The target was the ribonuclease P protein component from the Terrabacteria group.

Target sequence: MKVKNRIKKSEEFQSMIKKGTKVVNPSFVIYYQPKEKDEARIGISVSKKLGNAVHRNLYKRQVRMMCHELVDFQNTNYDMVMIIRFNYSSLSYEENKNNLEKLLIKAKIK

Starting minibinder sequence: SFLYDVIQSMGPDDKAAKKLAKMSDDDFEDYAHDRAEEVLGEYGQGDNEEYIAIVVFYLQLIRDEGKELLAQ

Structure prediction before any mutation:
Amino acid sequence: MKVKNRIKKSEEFQSMIKKGTKVVNPSFVIYYQPKEKDEARIGISVSKKLGNAVHRNLYKRQVRMMCHELVDFQNTNYDMVMIIRFNYSSLSYEENKNNLEKLLIKAKIK
Amino acid sequence: SFLYDVIQSMGPDDKAAKKLAKMSDDDFEDYAHDRAEEVLGEYGQGDNEEYIAIVVFYLQLIRDEGKELLAQ
Repeated sequence: MKVKNRIKKSEEFQSMIKKGTKVVNPSFVIYYQPKEKDEARIGISVSKKLGNAVHRNLYKRQVRMMCHELVDFQNTNYDMVMIIRFNYSSLSYEENKNNLEKLLIKAKIK
Repeated sequence: SFLYDVIQSMGPDDKAAKKLAKMSDDDFEDYAHDRAEEVLGEYGQGDNEEYIAIVVFYLQLIRDEGKELLAQ
């Protein structure tokens, strides 16, 4: 059972990366594909180049806040993996939020 | 593919999932990035930010499962 579940999750995750479409700009990479479960999953990762764990968790919280403002999670049909790129730290919160919104519109998530 | 092999090597059991769930958010973040760099480094990909993020996200899924197990 547990070994079987780990293999299944690996295959689902690998499929997401191989088959998932991505959108990119200087602040973000977003992989997305039709959700696998009733509730959409959104993951946020931050390059270690952007700072220590305290800073990286701060950036994750900022991006979660942006997502709550920009995305209707109850109605989204996509699982997403968001990667915060190095350029994020060079921009203001509002500039990064605008960059995120542009990507979500480009991907037709919003 | 090598990502499949990496993820397969990191599919921990319920005990490991619970251990990740008990970490603070900061400790987990450091552990997850260090672990992702280590396993990807065996394939020459330890500085690939996209691959690191993918592996870290997989570890977050395991941690979330561990939190559910602890809540039972």

All structures and binding effects here were computed rather than measured, and experiments might show otherwise.

As a variant of the starting design, the first parent, P12→F + L61→S + E65→K was a weaker predicted binder. On binder helix 4, L61 had rested against target F13 and E65 had paired with target K9, while P12, in a loop, only grazed the target. The variant could not be placed reliably, but shrinking a hydrophobic side chain and setting lysine opposite lysine were both plausible costs.

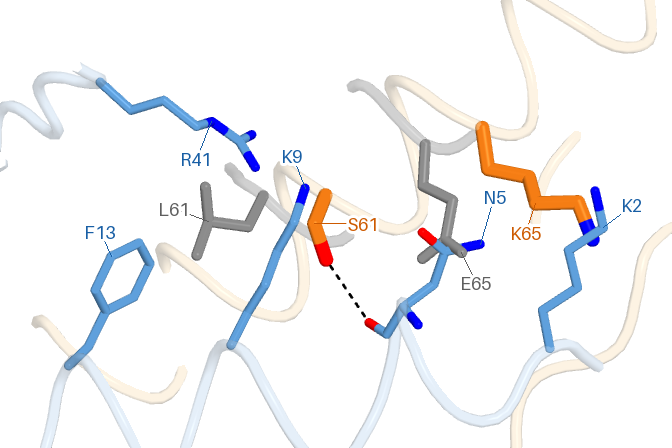
L61→S and E65→K near target K2, N5, K9, F13 and R41, with old side chains gray, new ones orange and target residues blue. Here and below, any dashes link polar atoms that lie close in one sampled model; some don't hold up in repeat predictions, and the text doesn't count them.

E50→F + I54→R + E65→M rendered the binder far less potent in predicted binding. E50 had formed a salt bridge with target K22 and a hydrogen bond with target Y31, and I54 had lain against target F13 and I17. No dependable complex emerged. A charged arginine probably suited that hydrophobic patch poorly, although both glutamates were lost at the same time.

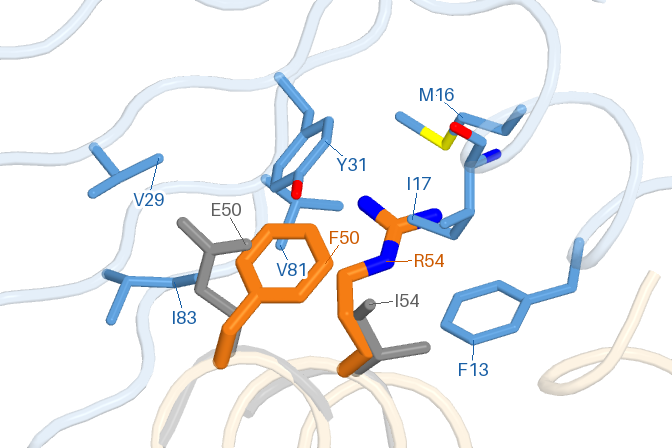
E50→F and I54→R, overlaid on the parent's pose, with target F13, M16, I17, V29, Y31, V81 and I83.

Carrying E50→M + V56→N + Q60→L, the binder was predicted to bind far worse than the parent. Of these helix 4 residues, only E50 had made substantial target contacts. The new arrangement was uncertain, but methionine could not keep the salt bridge, and asparagine at 56 may have destabilized the binder's own helix.

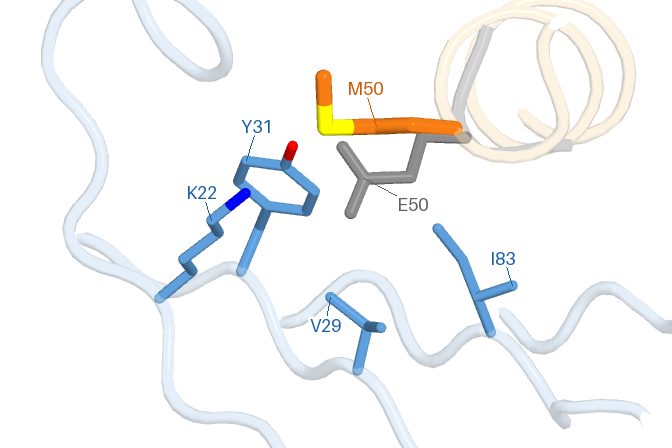
E50→M, overlaid on the parent's pose, with target K22, V29, Y31 and I83.

The variant Y4→F + E50→N + V56→P was a much weaker binder in the calculations. Y4, on helix 1, had touched target Q14, and phenylalanine preserved its ring. With no reliable structure to consult, suspicion fell on the lost charge at 50 and on proline, which interrupts the backbone hydrogen bonding of a helix.

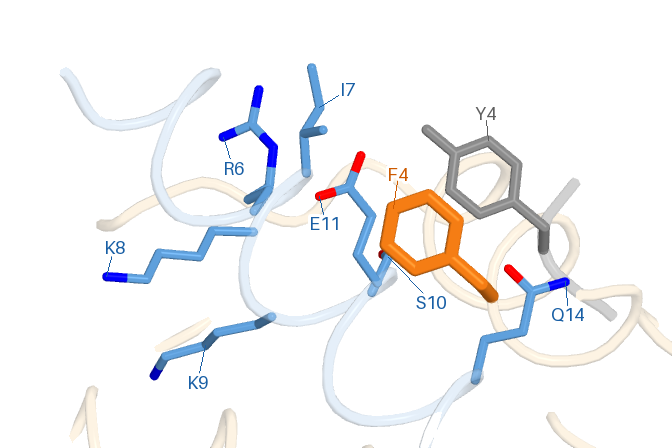
Y4→F, overlaid on the parent's pose, with target residues R6 to E11 and Q14.

E29→Y + E50→L + A53→I left predicted binding about as potent as before, and the parent was kept. On helix 3, Y29 lay against target R56 but gave up salt bridges to target R56 and K60. L50 exchanged its polar partners for target V29 and I83, and I53 reached target S45 and S47 as well as I83. New packing may have offset the lost charge pairs; evidently glutamate at 50 was dispensable in this setting.

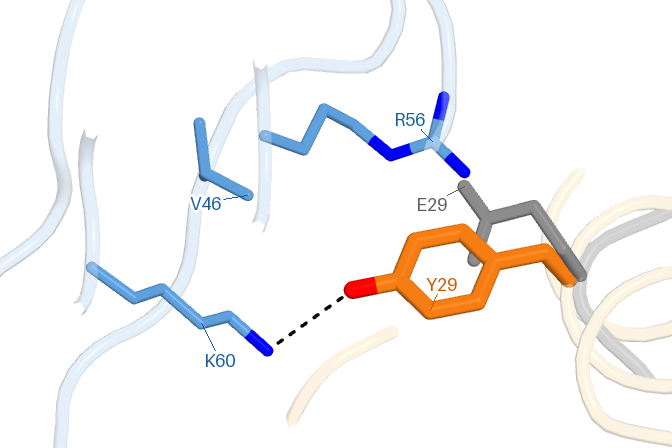
E29→Y with target V46, R56 and K60, the parent overlaid on the variant's pose.

With G11→D + P12→I + I54→L, the binder was expected to bind much like the parent, which again stayed. The two loop positions remained marginal to the interface. L54 kept target F13 and I17 and added target Y31 and I83, and further contacts appeared elsewhere. Leucine seemed an acceptable substitute, though the extra contacts brought no clear benefit.

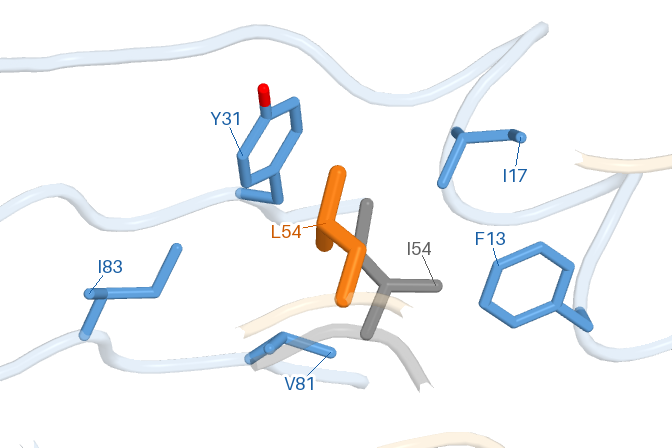
I54→L with target F13, I17, Y31, V81 and I83.

The variant D26→F + L61→V + E65→Y was a far weaker predicted binder. The edits removed the side chains that had hydrogen-bonded to target N57 and paired with target K9, and shortened the one touching target F13. Valine also favors helices less than leucine does. No trustworthy placement was available to separate these possible costs.

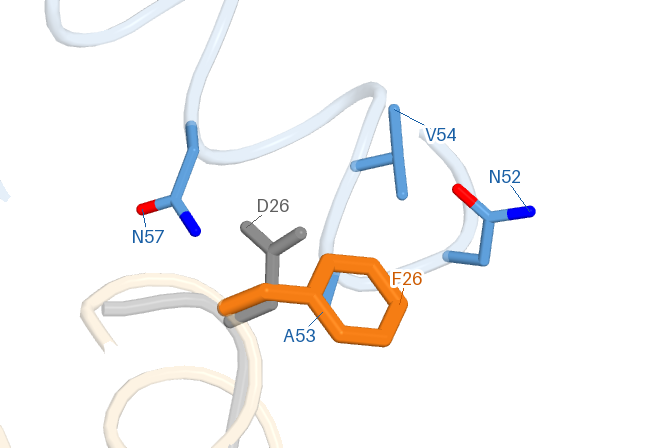
D26→F, overlaid on the parent's pose, with target N52, A53, V54 and N57.

D34→S + I54→E + F57→N made the binder much less potent in modelled binding. F57 had lain across target F13, G43 and V81, next to the patch covered by binder I54, and D34 had paired with target K48. The variant's position was unresolved, but two polar replacements facing a largely nonpolar surface would be expected to shed water for little return.

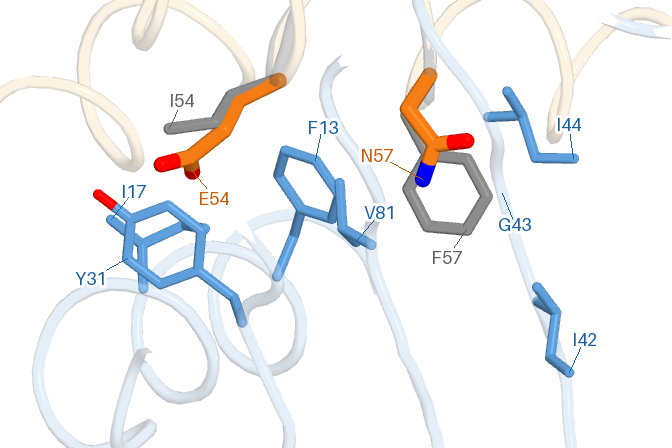
F57→N and I54→E, overlaid on the parent's pose, with target F13, I17, Y31, I42, G43, I44 and V81.

Carrying D14→E + E50→I + F57→T, the binder was computed to bind worse than the parent. D14 had no steady target partner, and a similar hydrophobic residue at 50 had been tolerated in another combination. That pointed tentatively to threonine being too small to replace the ring at 57, although the modelled complex was too uncertain to confirm it.

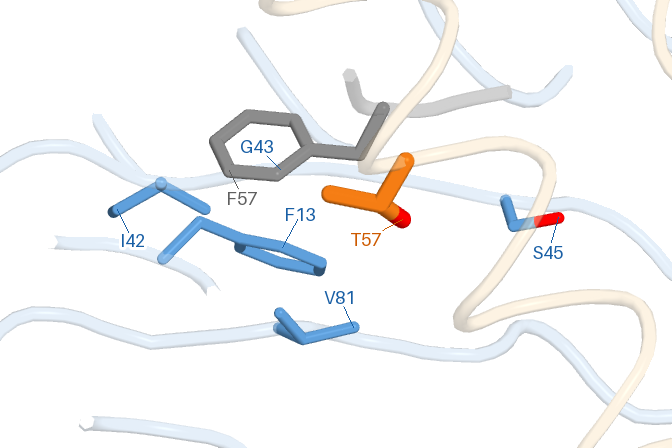
F57→T with target F13, I42, G43, S45 and V81.

As a variant of the same parent, E29→D + E49→D + I54→S was a far weaker binder by prediction. Both acids kept their charge but lost reach, which could have mattered to E49's contacts with target S47 and K49. Serine at 54 offered little to cover target F13 and I17. These remained inferences, since no clear binding geometry was found.

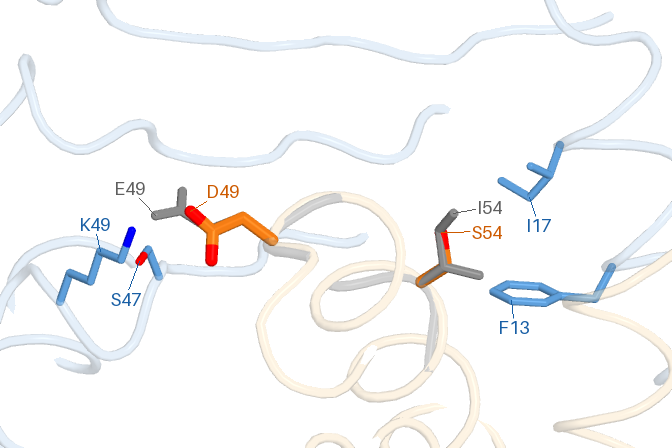
I54→S and E49→D, overlaid on the parent's pose, with target F13, I17, S47 and K49.

H33→D + A53→Q + I54→A sharply lowered the binder's predicted potency. H33 had hydrogen-bonded to the backbone of target V46 and leaned on target K48 and R56, while binder A53 had touched target I83. The variant could not be positioned with confidence. Losing the histidine ring, crowding position 53 and reducing hydrophobic bulk at 54 might each have contributed.

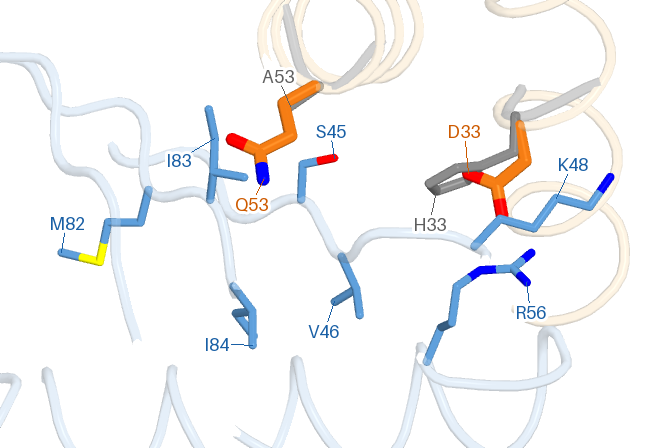
H33→D and A53→Q, overlaid on the parent's pose, with target S45, V46, K48, R56 and M82 to I84.

Bearing E29→R + Q60→I + E65→Q, the binder was predicted to bind much worse than the parent. Acids that had paired with target R56, K60 and K9 were removed, and one became a positive charge. Repulsion from this basic surface was a reasonable explanation, though the new contacts could not be established.

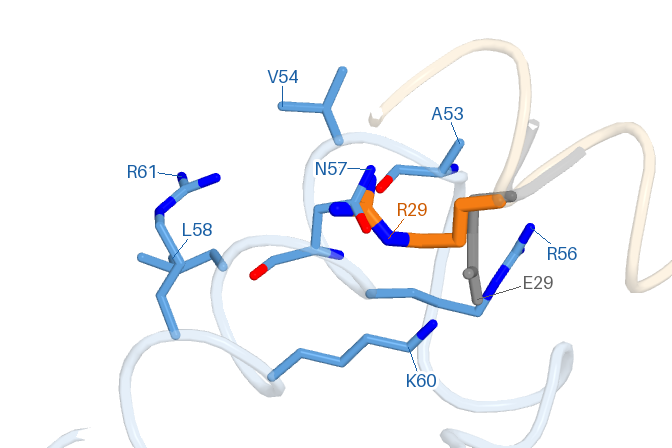
E29→R, overlaid on the parent's pose, with target residues including A53, R56, N57, K60 and R61.

The variant E29→V + I54→F + Y58→V was about as effective a predicted binder as the parent and was not carried forward. In a shifted pose, F54 spread over target F13, M16, I17, Y31 and V81, and V58 still touched target F13. V29 met target K60 without a salt bridge, and binder E49 lost its pairing with target K49. Broader hydrophobic contact may have balanced the electrostatic losses.

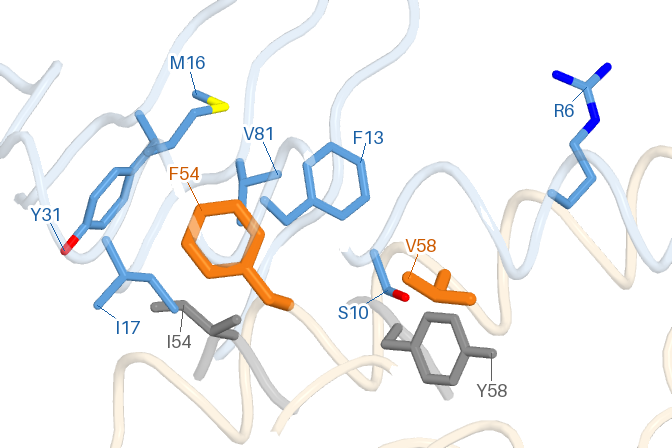
I54→F and Y58→V with target R6, S10, F13, M16, I17, Y31 and V81.

E29→D + H33→N + Y58→W rendered the binder far more potent in predicted binding, and this variant became the parent. D29 retained only the salt bridge to target R56, N33 only the packing against target K48, and W58 met target F13 as tyrosine had. The bridge from binder E49 to target K49 disappeared. These contacts did not explain so large a gain, and no single edit could be credited.

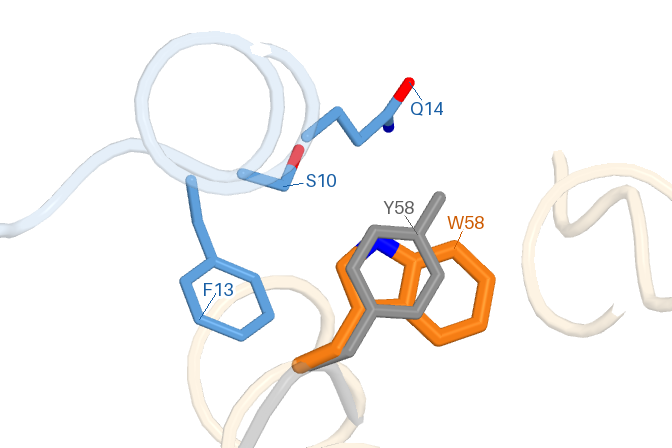
Y58→W with target S10, F13 and Q14, the earlier binder overlaid on the variant's pose.

Carrying L3→I + I54→Y + F57→R, the binder was expected to bind far worse than its new parent. I54 and F57 had together covered target F13, I17 and the neighboring strands. The variant adopted a different pose, with both replacements against target M65 and binder Y54 hydrogen-bonded to target Y93, while I3 had no steady partner. Introducing charge and a hydroxyl probably made the original hydrophobic site unfavorable.

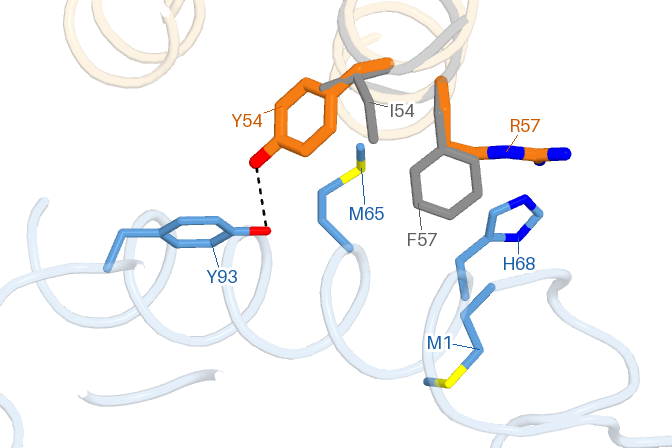
F57→R and I54→Y with target M1, M65, H68 and Y93, the parent overlaid on the variant's pose.

The variant L3→I + N33→H + W58→Y was a stronger predicted binder and became the parent, restoring two starting residues while keeping D29. H33 added contact with target S47 and a hydrogen bond to the backbone of target K48. Y58 touched target S10 and Q14 as well as F13, and binder D34 regained its bridge to target K48. I3 only brushed target I17, so any effect of that edit was probably indirect; the three were not tested apart.

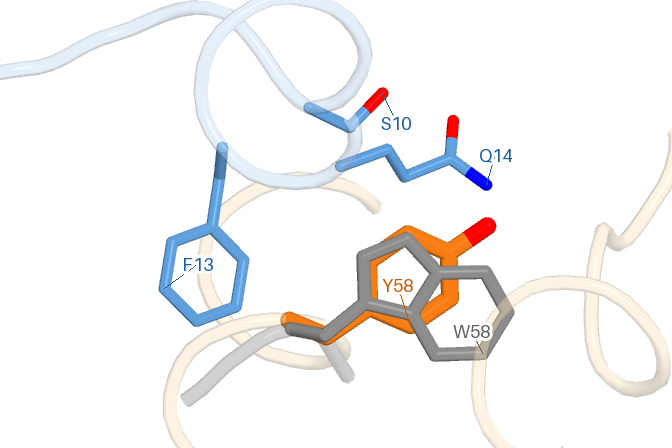
W58→Y with target S10, F13 and Q14.

I7→F + Q8→E + V55→I made the binder far less potent in computed binding. Binder F7 kept isoleucine's partners, target F13, Q14 and I17, and added target S10, but E8 lost the hydrogen bond to target Q14. Position 55 stayed out of the interface. The pose shifted, separating binder Y4 from target I17 and K18. The bulkier ring may have displaced helix 1, and new salt bridges elsewhere did not make up the loss.

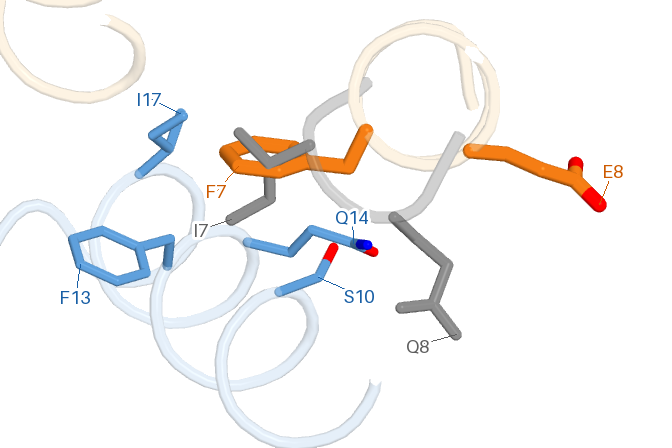
I7→F and Q8→E with target S10, F13, Q14 and I17, the parent overlaid on the variant's pose.

With Y4→K + A53→E + F57→I, the binder was predicted to bind worse than the parent. K4 kept target Q14 but lost target I17 and K18, and I57 held the ring's former partners except target I7. E53 added hydrogen bonds to target S45 and the backbone of V46, while the pose shifted and binder H33 lost its bond to the target backbone. The new polar contacts apparently did not repay the loss of two aromatic rings and the possible cost of burying an acid.

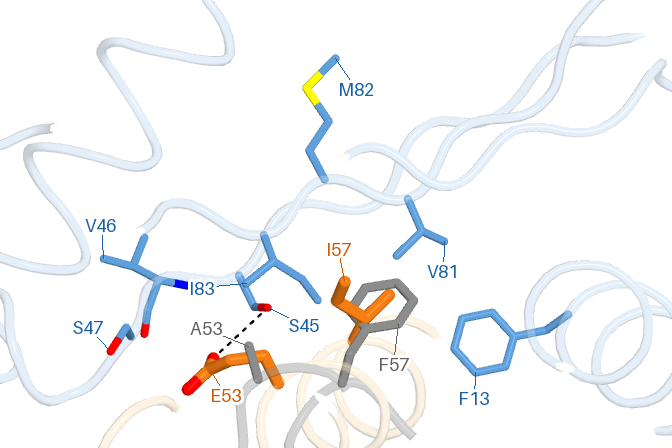
F57→I and A53→E with target F13, S45, V46, S47, V81, M82 and I83.

The best design overall was the parent produced by L3→I + N33→H + W58→Y: SFIYDVIQSMGPDDKAAKKLAKMSDDDFDDYAHDRAEEVLGEYGQGDNEEYIAIVVFYLQLIRDEGKELLAQ

It differed from the start only by L3→I + E29→D, yet was predicted to bind far better, with a confidently modelled interface. D29 was common to both improved variants, but its contribution was never isolated.

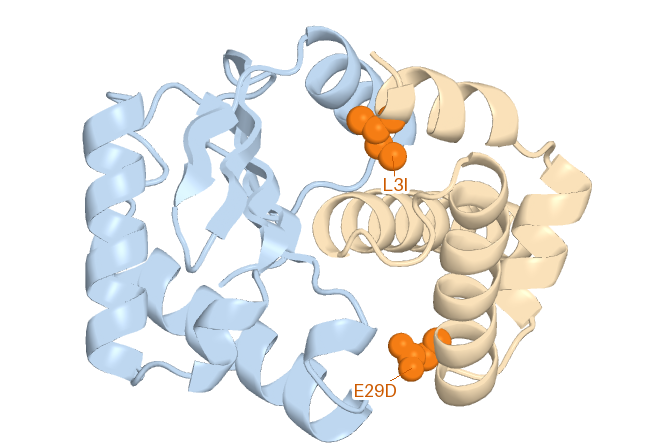
The final complex, with the target pale blue, the binder pale orange and the side chains changed by L3→I + E29→D as orange spheres.

Taken together, the predictions favored a hydrophobic face on binder helix 4, laid over target F13, I17 and the adjoining strands. Position 54 accepted isoleucine, leucine or phenylalanine, whereas every variant with a small, polar or charged residue there fared poorly. Phenylalanine at 57 and leucine at 61 were never replaced without a predicted loss, and binder A53 and Y58 completed the face. On helix 1, the preferred residues were Y4, I7 and Q8, set against the target helix bearing Q14 and I17.

Around this center, the predictions favored acidic and hydrogen-bonding side chains: D29 opposite target R56, H33 and D34 at target K48, E50 at target K22 and Y31, E49 at the backbone of target F86, and E65 at target S10. Some of these, at 29 and 50, could be traded for packing without clear gain or loss. Because edits always came in groups, the cautions were inferences: avoid charge or lost bulk in the hydrophobic center, positive residues facing the target's lysines and arginines, proline within helix 4, and extra bulk at binder position 7.